# Designing a minibinder against a bacterial DUF1579 domain-containing protein

Target sequence: MLSFVSTAQNGSTDYEPSKDFPFGKVNPEAPKQLKDFAPLIGICDCKSETRNQDKSWAEPVNMIWKWKYIMNGLAVQDETLKEDGRHSGSIRQYSQDSARWYVHYYSSASISTTLSTWEGNKKGNDIVLYREQKAPNGMDGFYRLTFSNISDQGFNWIGEWVTRDESFSYPTWKIACIKRKK

Starting binder sequence: KVTAKELAEMLKERFSGDDPEERKAIEEMIKFMEDGNDDDFSGFLGFSDDPDSALKFVLNFVDIFKELRKQ

Modelled complex:
Amino acid sequence: MLSFVSTAQNGSTDYEPSKDFPFGKVNPEAPKQLKDFAPLIGICDCKSETRNQDKSWAEPVNMIWKWKYIMNGLAVQDETLKEDGRHSGSIRQYSQDSARWYVHYYSSASISTTLSTWEGNKKGNDIVLYREQKAPNGMDGFYRLTFSNISDQGFNWIGEWVTRDESFSYPTWKIACIKRKK
Amino acid sequence: KVTAKELAEMLKERFSGDDPEERKAIEEMIKFMEDGNDDDFSGFLGFSDDPDSALKFVLNFVDIFKELRKQ
Repeated sequence: MLSFVSTAQNGSTDYEPSKDFPFGKVNPEAPKQLKDFAPLIGICDCKSETRNQDKSWAEPVNMIWKWKYIMNGLAVQDETLKEDGRHSGSIRQYSQDSARWYVHYYSSASISTTLSTWEGNKKGNDIVLYREQKAPNGMDGFYRLTFSNISDQGFNWIGEWVTRDESFSYPTWKIACIKRKK
Repeated sequence: KVTAKELAEMLKERFSGDDPEERKAIEEMIKFMEDGNDDDFSGFLGFSDDPDSALKFVLNFVDIFKELRKQ
């Protein structure tokens, strides 16, 4: 009697979005940090607020924020669909060599050969991303994005300008998201 | 779509504040933006793809500079 020993091998697309896993899955060969965004995977209904000059927050804009694994579970992609017709997305990858996330942002309204780039890491229960951003008078600083209150119910996001040493911060944009049920 | 020079022109035409510190902050921003240094603004220009949104974003820095000067 012949005995068969089968070895399962991951196919090149096993972790792609599919009928059974509409948002894909993390690849088990990926860096463990690929799970940092796992709680966000799916569809969120969000309210986005930008800050007025008088320090008040503008009327919320409704936004759908979709998150999935791509590149066979080796990267994360998101898409924002806003009711004002301004749409955007990012591709997010984790580098073991530099020990950080890299994020590349693109928009339907700002088509360029260069993309906004962001980098950072999970910090405690938050995810914090930075992009170098001079103030309009040339002062050095960063724009800092923080994902916080991350759970299976949703998350918060805040954008702040900060001085280079982060001793001063000023929030200019905030988003509150509620995760849709499957 | 919105350049630093376009933002500088919008600031010149639309800002009418009387506070000397705000006027100084606005003048400094206009001078820097007129140098045509779009790469330094690529992050926030990428967020703001219409003139009014871009201007609103820049005007937050008037308050930022005022707060920084208190330190």

All structures and binding outcomes described here are predicted by computation, not measured in a laboratory.

## 1. K56Y, F61W and F65Q

Would K56Y, F61W and F65Q be a step backward for this binder? Yes, predicted binding worsens sharply, and the starting design remains the parent, the best design so far.

All three sit in helix 4. In the parent, Lys56 hydrogen-bonds to target Thr50 and Asn52, Phe61 rests on target Ala135, Pro136 and Trp161, and Phe65 covers target Ala135 and Asn137. The mutant cannot be placed reliably on the target, so its contacts are unknown. Extra bulk at 61 or polarity at 65 may spoil a largely nonpolar fit.

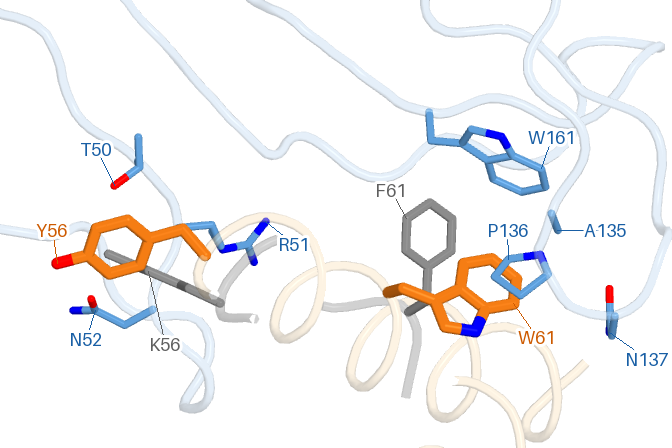
K56Y and F61W near target Thr50, Asn52, Pro136 and Trp161, with old side chains gray, new ones orange and target residues blue. Here and below, any dashes link polar atoms that lie close in one sampled model; the discussion ignores those that don't recur across predictions.

## 2. S42Y and F44V

Are S42Y and F44V expected to increase affinity for the target? Yes, a large increase is expected, and this mutant becomes the parent.

In helix 3, Ser42 hydrogen-bonds to target Arg131, whereas Tyr42 only grazes that residue and target Gln133. Val44 keeps the backbone hydrogen bond to Gln133 but gives up the packing of Phe44 against it. The smaller valine might let the helix settle more comfortably, but the contacts do not explain the gain.

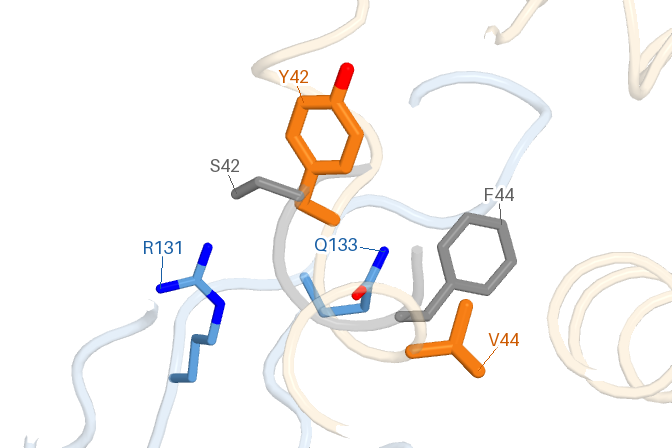
F44V and S42Y beside target Arg131 and Gln133.

## 3. G43N, K56N and N60Q

Assume G43N, K56N and N60Q are introduced. Is binding predicted to drop? Yes, it is, so the parent stays.

In helix 3, Asn43 makes as little contact as the glycine. In helix 4, Asn56 loses the lysine's hydrogen bonds and finds no stable partner. The longer Gln60 still bonds to the backbone of target Arg51 but leaves target Tyr170, and binder Asp63 loses its bonds to target Lys55 and Tyr170. The added length at 60 may be responsible, though this mutant does not isolate it.

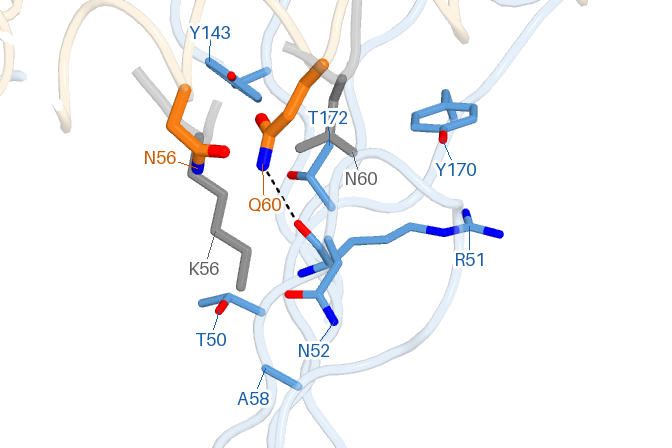
N60Q and K56N with target Thr50, Arg51, Asn52, Tyr170 and Thr172.

## 4. M33F, G43N and F57Y

Would M33F, G43N and F57Y set the binder back? No, they are a predicted step forward, and all three are kept.

Phe33 in helix 2 takes over the methionine's contact with target Pro136, and aromatic rings often pair well with proline. Asn43 gains a backbone hydrogen bond to target Ser116. Tyr57 in helix 4 retains the phenylalanine's contacts with target Gln133 and Tyr143 and also reaches target Thr172. Any of the three could contribute.

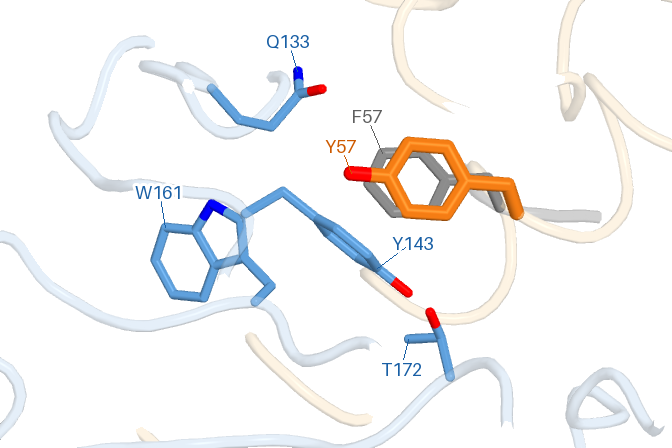
F57Y among target Gln133, Tyr143, Trp161 and Thr172.

## 5. K56N

Is K56N alone expected to raise affinity? Yes, an increase is expected, and the substitution joins the parent.

Lys56 hydrogen-bonds to target Thr50 and Asn52, while the shorter Asn56 bonds to the backbone of target Arg51 between them. Elsewhere, binder Asn43 gains a backbone hydrogen bond to target Arg131 and bonds to the backbone of target Glu132 and Lys134, which suggests a better overall seating. G43N and K56N also appear in mutant 3, so that predicted loss probably reflects N60Q or the different surrounding sequence.

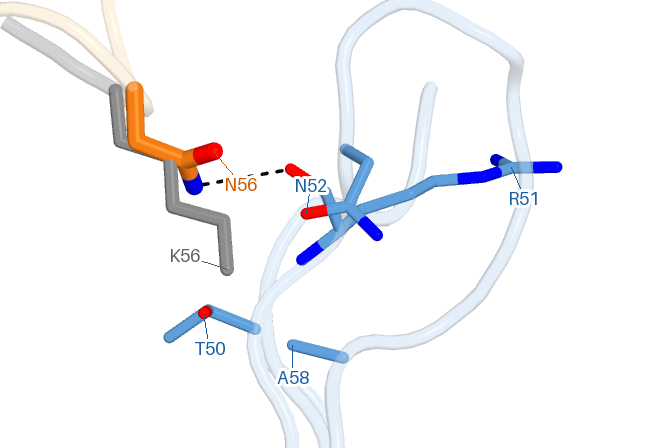
K56N beside target Thr50, Arg51 and Asn52.

## 6. F65R and L68D

Suppose F65R and L68D are made together. Is binding predicted to fall? Yes, steeply, and neither is kept.

Near the end of helix 4, Phe65 lies against target Ala135, Pro136 and Asn137, and Leu68 against target Met139 and Phe168. No dependable bound arrangement emerges for the mutant. Charged groups are costly to pull out of water, and this mostly nonpolar surface probably offers them little in return.

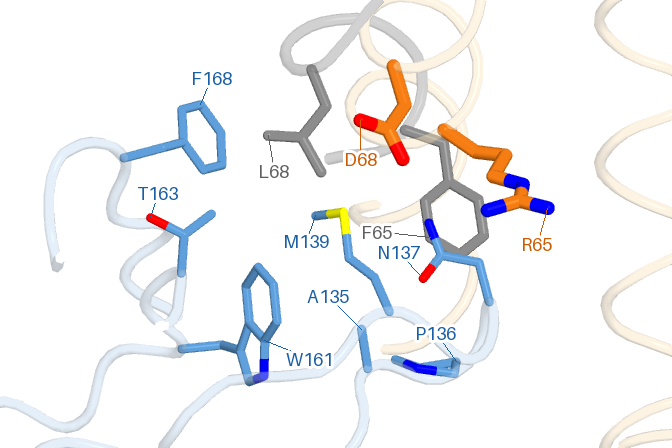
F65R and L68D with target Ala135, Pro136, Asn137, Met139 and Phe168.

## 7. I64V

Would I64V be a step backward? No, the prediction is more like standing still, and the parent keeps Ile64.

This helix 4 residue nestles among target Trp161, Phe168 and Tyr170. Valine is one carbon smaller but touches the same rings, so the aromatic patch appears to accept either branched, nonpolar side chain.

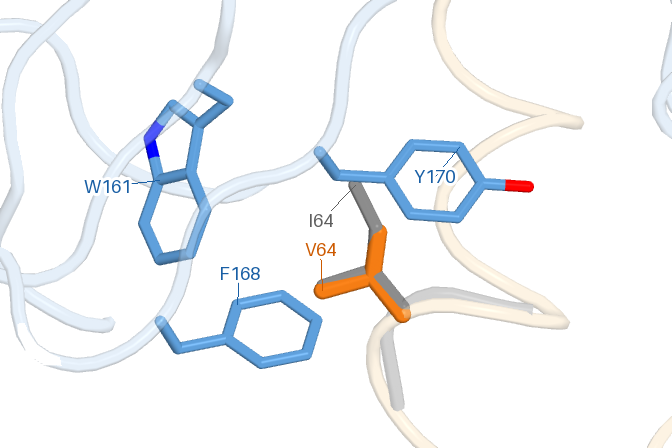
I64V against target Trp161, Phe168 and Tyr170.

## 8. S53F

Is S53F expected to strengthen binding? No, a large decrease is expected, and Ser53 stays.

The helix 4 serine only brushes target Arg86, while phenylalanine reaches target Thr50 and Trp173. However, binder Asn43 and Val44 lose their hydrogen bonds to target Glu132, Gln133 and Lys134. The ring may act as a wedge, gaining local contact while displacing helix 3.

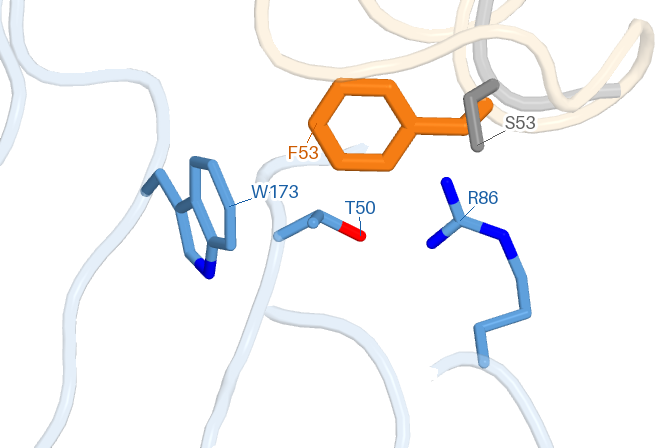
S53F near target Thr50, Arg86 and Trp173.

## 9. F47D

If F47D is introduced, is binding predicted to drop? Yes, by a wide margin, so Phe47 is retained.

From the loop after helix 3, Phe47 reaches into a hydrophobic cluster of target Tyr105, Trp118, Tyr143, Leu145, Trp157 and Trp173. Aspartate abandons the cluster for a salt bridge with target Lys82, and binder Asn43 loses hydrogen bonds too. This single substitution points to the ring as an anchor that the new charge pair cannot replace.

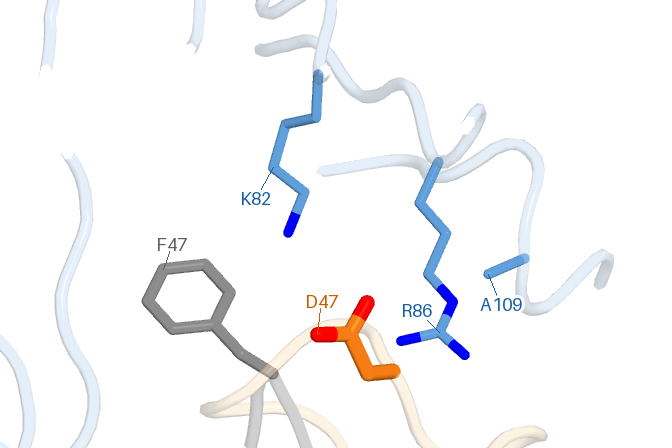
F47D, with the parent overlaid on the mutant's pose, near target Lys82, Arg86 and Ala109.

## 10. E22M, E28Q and F65I

Would E22M, E28Q and F65I cost the binder ground? Yes, modelled binding is far worse, and the parent is unchanged.

In helix 2, Glu22 hydrogen-bonds to target Gln53 and Glu28 leans on target Asn137, which binder Phe65 also touches. Methionine is a poor hydrogen-bond partner, and isoleucine lacks the flat face of phenylalanine. Either could matter, but the mutant's placement is too uncertain to tell.

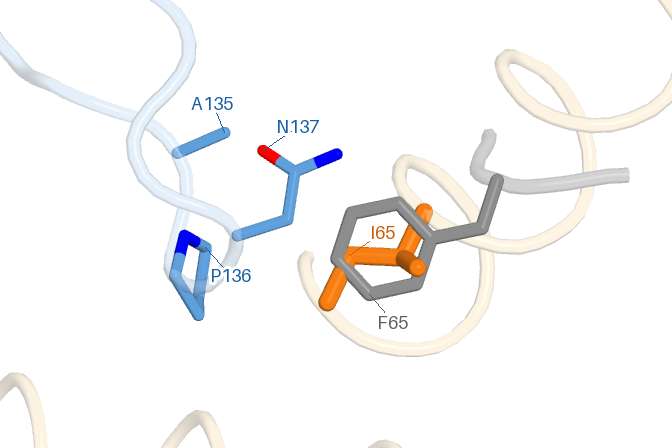
F65I beside target Ala135, Pro136 and Asn137.

## 11. E22T and V44Q

Should E22T and V44Q be expected to improve affinity? No, a large loss is expected, and both are dropped.

The shorter Thr22 scarcely reaches target Gln53, losing the glutamate's hydrogen bond. Gln44 lies against target Arg131, giving up the valine's backbone bond to target Gln133 and its packing against target Lys134 and Pro136. Neighbouring binder Asn43 also loses bonds, suggesting that helix 3 has slipped.

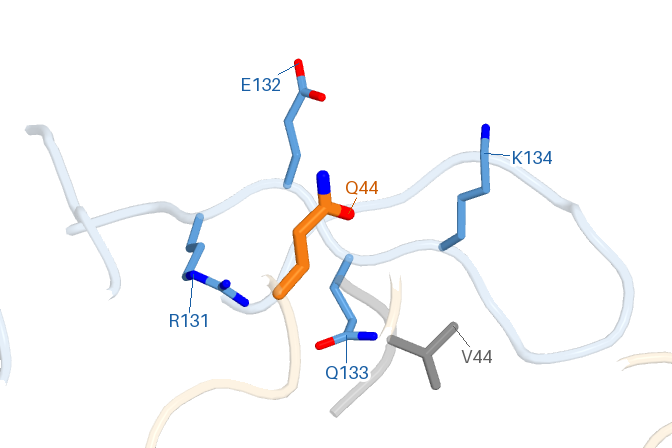
V44Q, with the parent overlaid on the mutant's pose, along target Arg131, Glu132, Gln133 and Lys134.

## 12. E28K, D50Q and L68W

Assume E28K, D50Q and L68W are combined. Is binding predicted to weaken? Yes, greatly, and none is carried forward.

Lys28 loses the glutamate's contact with target Asn137. In the binder's loop, neutral Gln50 still touches target Arg86 but cannot form the aspartate's salt bridge. Trp68 meets target Met139 and Phe168 just as leucine does, so its bulk finds no new partner. The lost charge pair is one plausible cause among these changes.

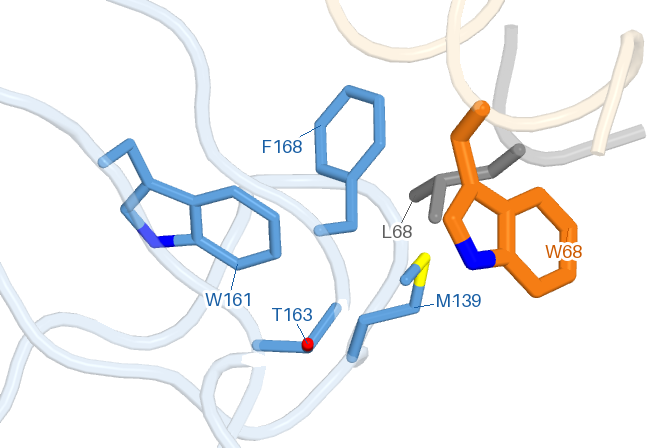
L68W near target Met139, Trp161, Thr163 and Phe168.

## 13. F32P and N60D

Would F32P and N60D be a step backward? Yes, a long one in the predictions, and the parent stands.

Phe32 in helix 2 covers target Pro136, Asn137 and Gly138, while binder Asn60 bonds to the backbone of target Arg51. Proline removes the aromatic ring and tends to break helices, and aspartate lacks the amide's hydrogen-bond donor. Both explanations are tentative, since the mutant has no trustworthy bound structure.

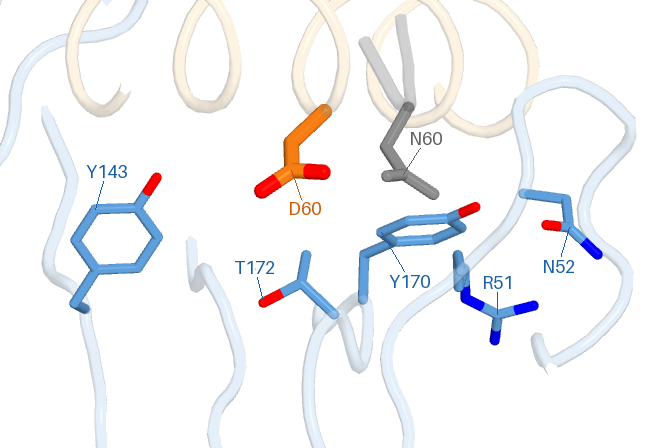
N60D among target Arg51, Asn52, Tyr170 and Thr172.

## 14. E22N and N56Y

Are E22N and N56Y expected to increase affinity? No, a steep decrease is expected, so neither is adopted.

Asn22 loses the glutamate's bond to target Gln53 and makes no lasting contact. Tyr56 preserves the asparagine's bond to the backbone of target Arg51. Farther away, binder Asn43 loses its bonds to target Glu132 and Lys134, and binder Phe47 parts from target Tyr105, so the pair may shift the whole binder.

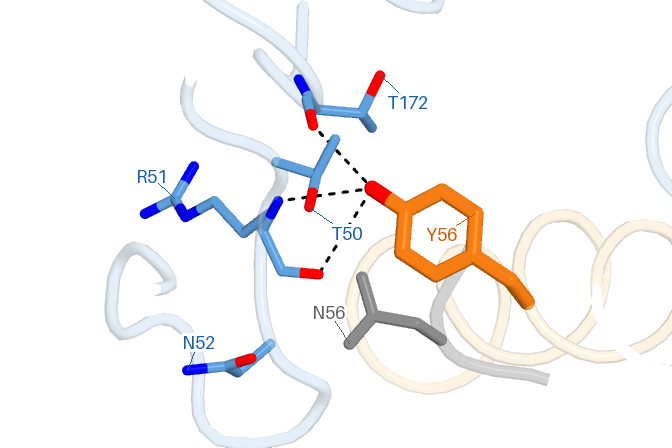
N56Y with target Thr50, Arg51, Asn52 and Thr172.

## 15. E28H, D49Q and S53Y

With E28H, D49Q and S53Y in place, is binding predicted to drop? Yes, sharply, and the parent is retained.

His28 keeps the contact with target Asn137, and Gln49 in the loop keeps the hydrogen bond to target Ser110. Tyr53 skims target Thr50 instead of Arg86, and binder Glu22 loses its bond to target Gln53. These modest changes do not account for so large a drop, although S53F also suggests that a ring fits poorly at 53.

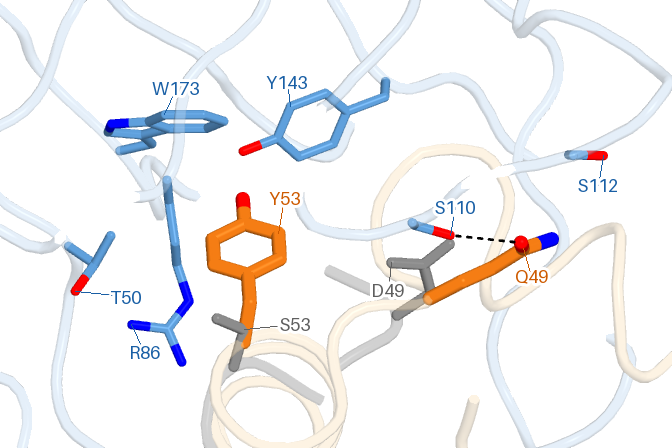
S53Y and D49Q near target Thr50, Arg86, Ser110 and Trp173.

## 16. N43L, V44T and E67I

Would N43L, V44T and E67I set this binder back? Yes, predicted binding worsens, and they are left out.

Leu43 has no amide and makes none of the asparagine's hydrogen bonds. Thr44 moves to target Trp118, losing the backbone bond to target Gln133, and binder Phe47 loses part of its hydrophobic cluster. In helix 4, Ile67 adds target Tyr170 to the glutamate's contact with target Phe168, apparently too little to compensate.

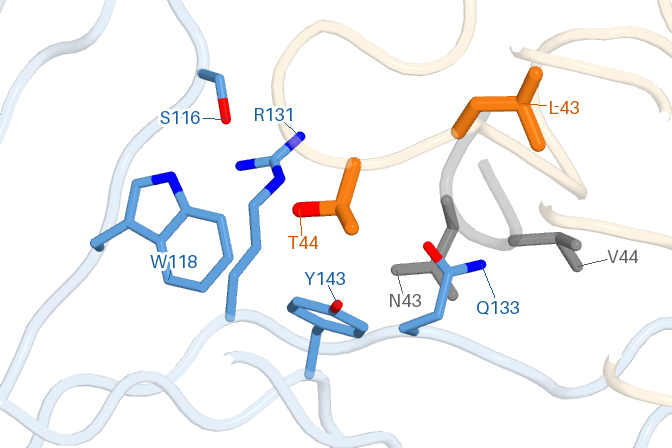
V44T and N43L, with the parent overlaid on the mutant's pose, near target Trp118, Arg131 and Gln133.

## What this target wants from a binder

The best design is mutant 5, which carries M33F, S42Y, G43N, F44V, K56N and F57Y. Its interface is modelled with confidence, and it is predicted to bind far better than the starting design.

Final binder sequence: KVTAKELAEMLKERFSGDDPEERKAIEEMIKFFEDGNDDDFYNVLGFSDDPDSALNYVLNFVDIFKELRKQ

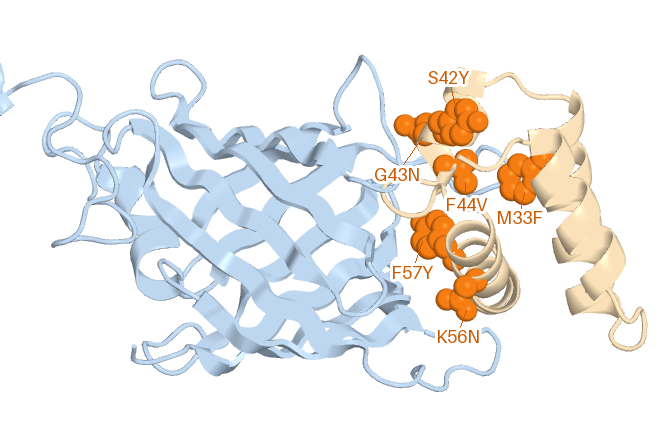
The final complex, with the target pale blue, the binder pale orange and side chains that differ from the start as orange spheres.

The predictions favor an aromatic anchor at binder position 47, set among target Tyr105, Trp118, Tyr143 and Trp173. They also favor nonpolar cover for the target loop around Pro136, supplied by binder Phe32, Phe33, Val44, Phe61 and Phe65. Binder Ile64 and Leu68 extend that cover to the patch around target Phe168, with valine doing about as well at 64.

Around this core, the favored design uses short amides to reach the target's backbone: binder Asn43 for target Glu132 and Lys134, and binder Asn56 and Asn60 for target Arg51. Acidic binder residues Glu22, Asp50 and Asp63 pair with target Gln53, Arg86 and Lys55, respectively.

Single substitutions argue most directly against aspartate at 47 and a bulky ring at 53. Combined ones suggest, less certainly, avoiding polar or charged residues at 65 and 68, tyrosine at 56 and proline in helix 2. Overall, the predictions favor preserving the seating of Phe47 and the hydrogen bonds of helix 3 over adding contacts that disturb them.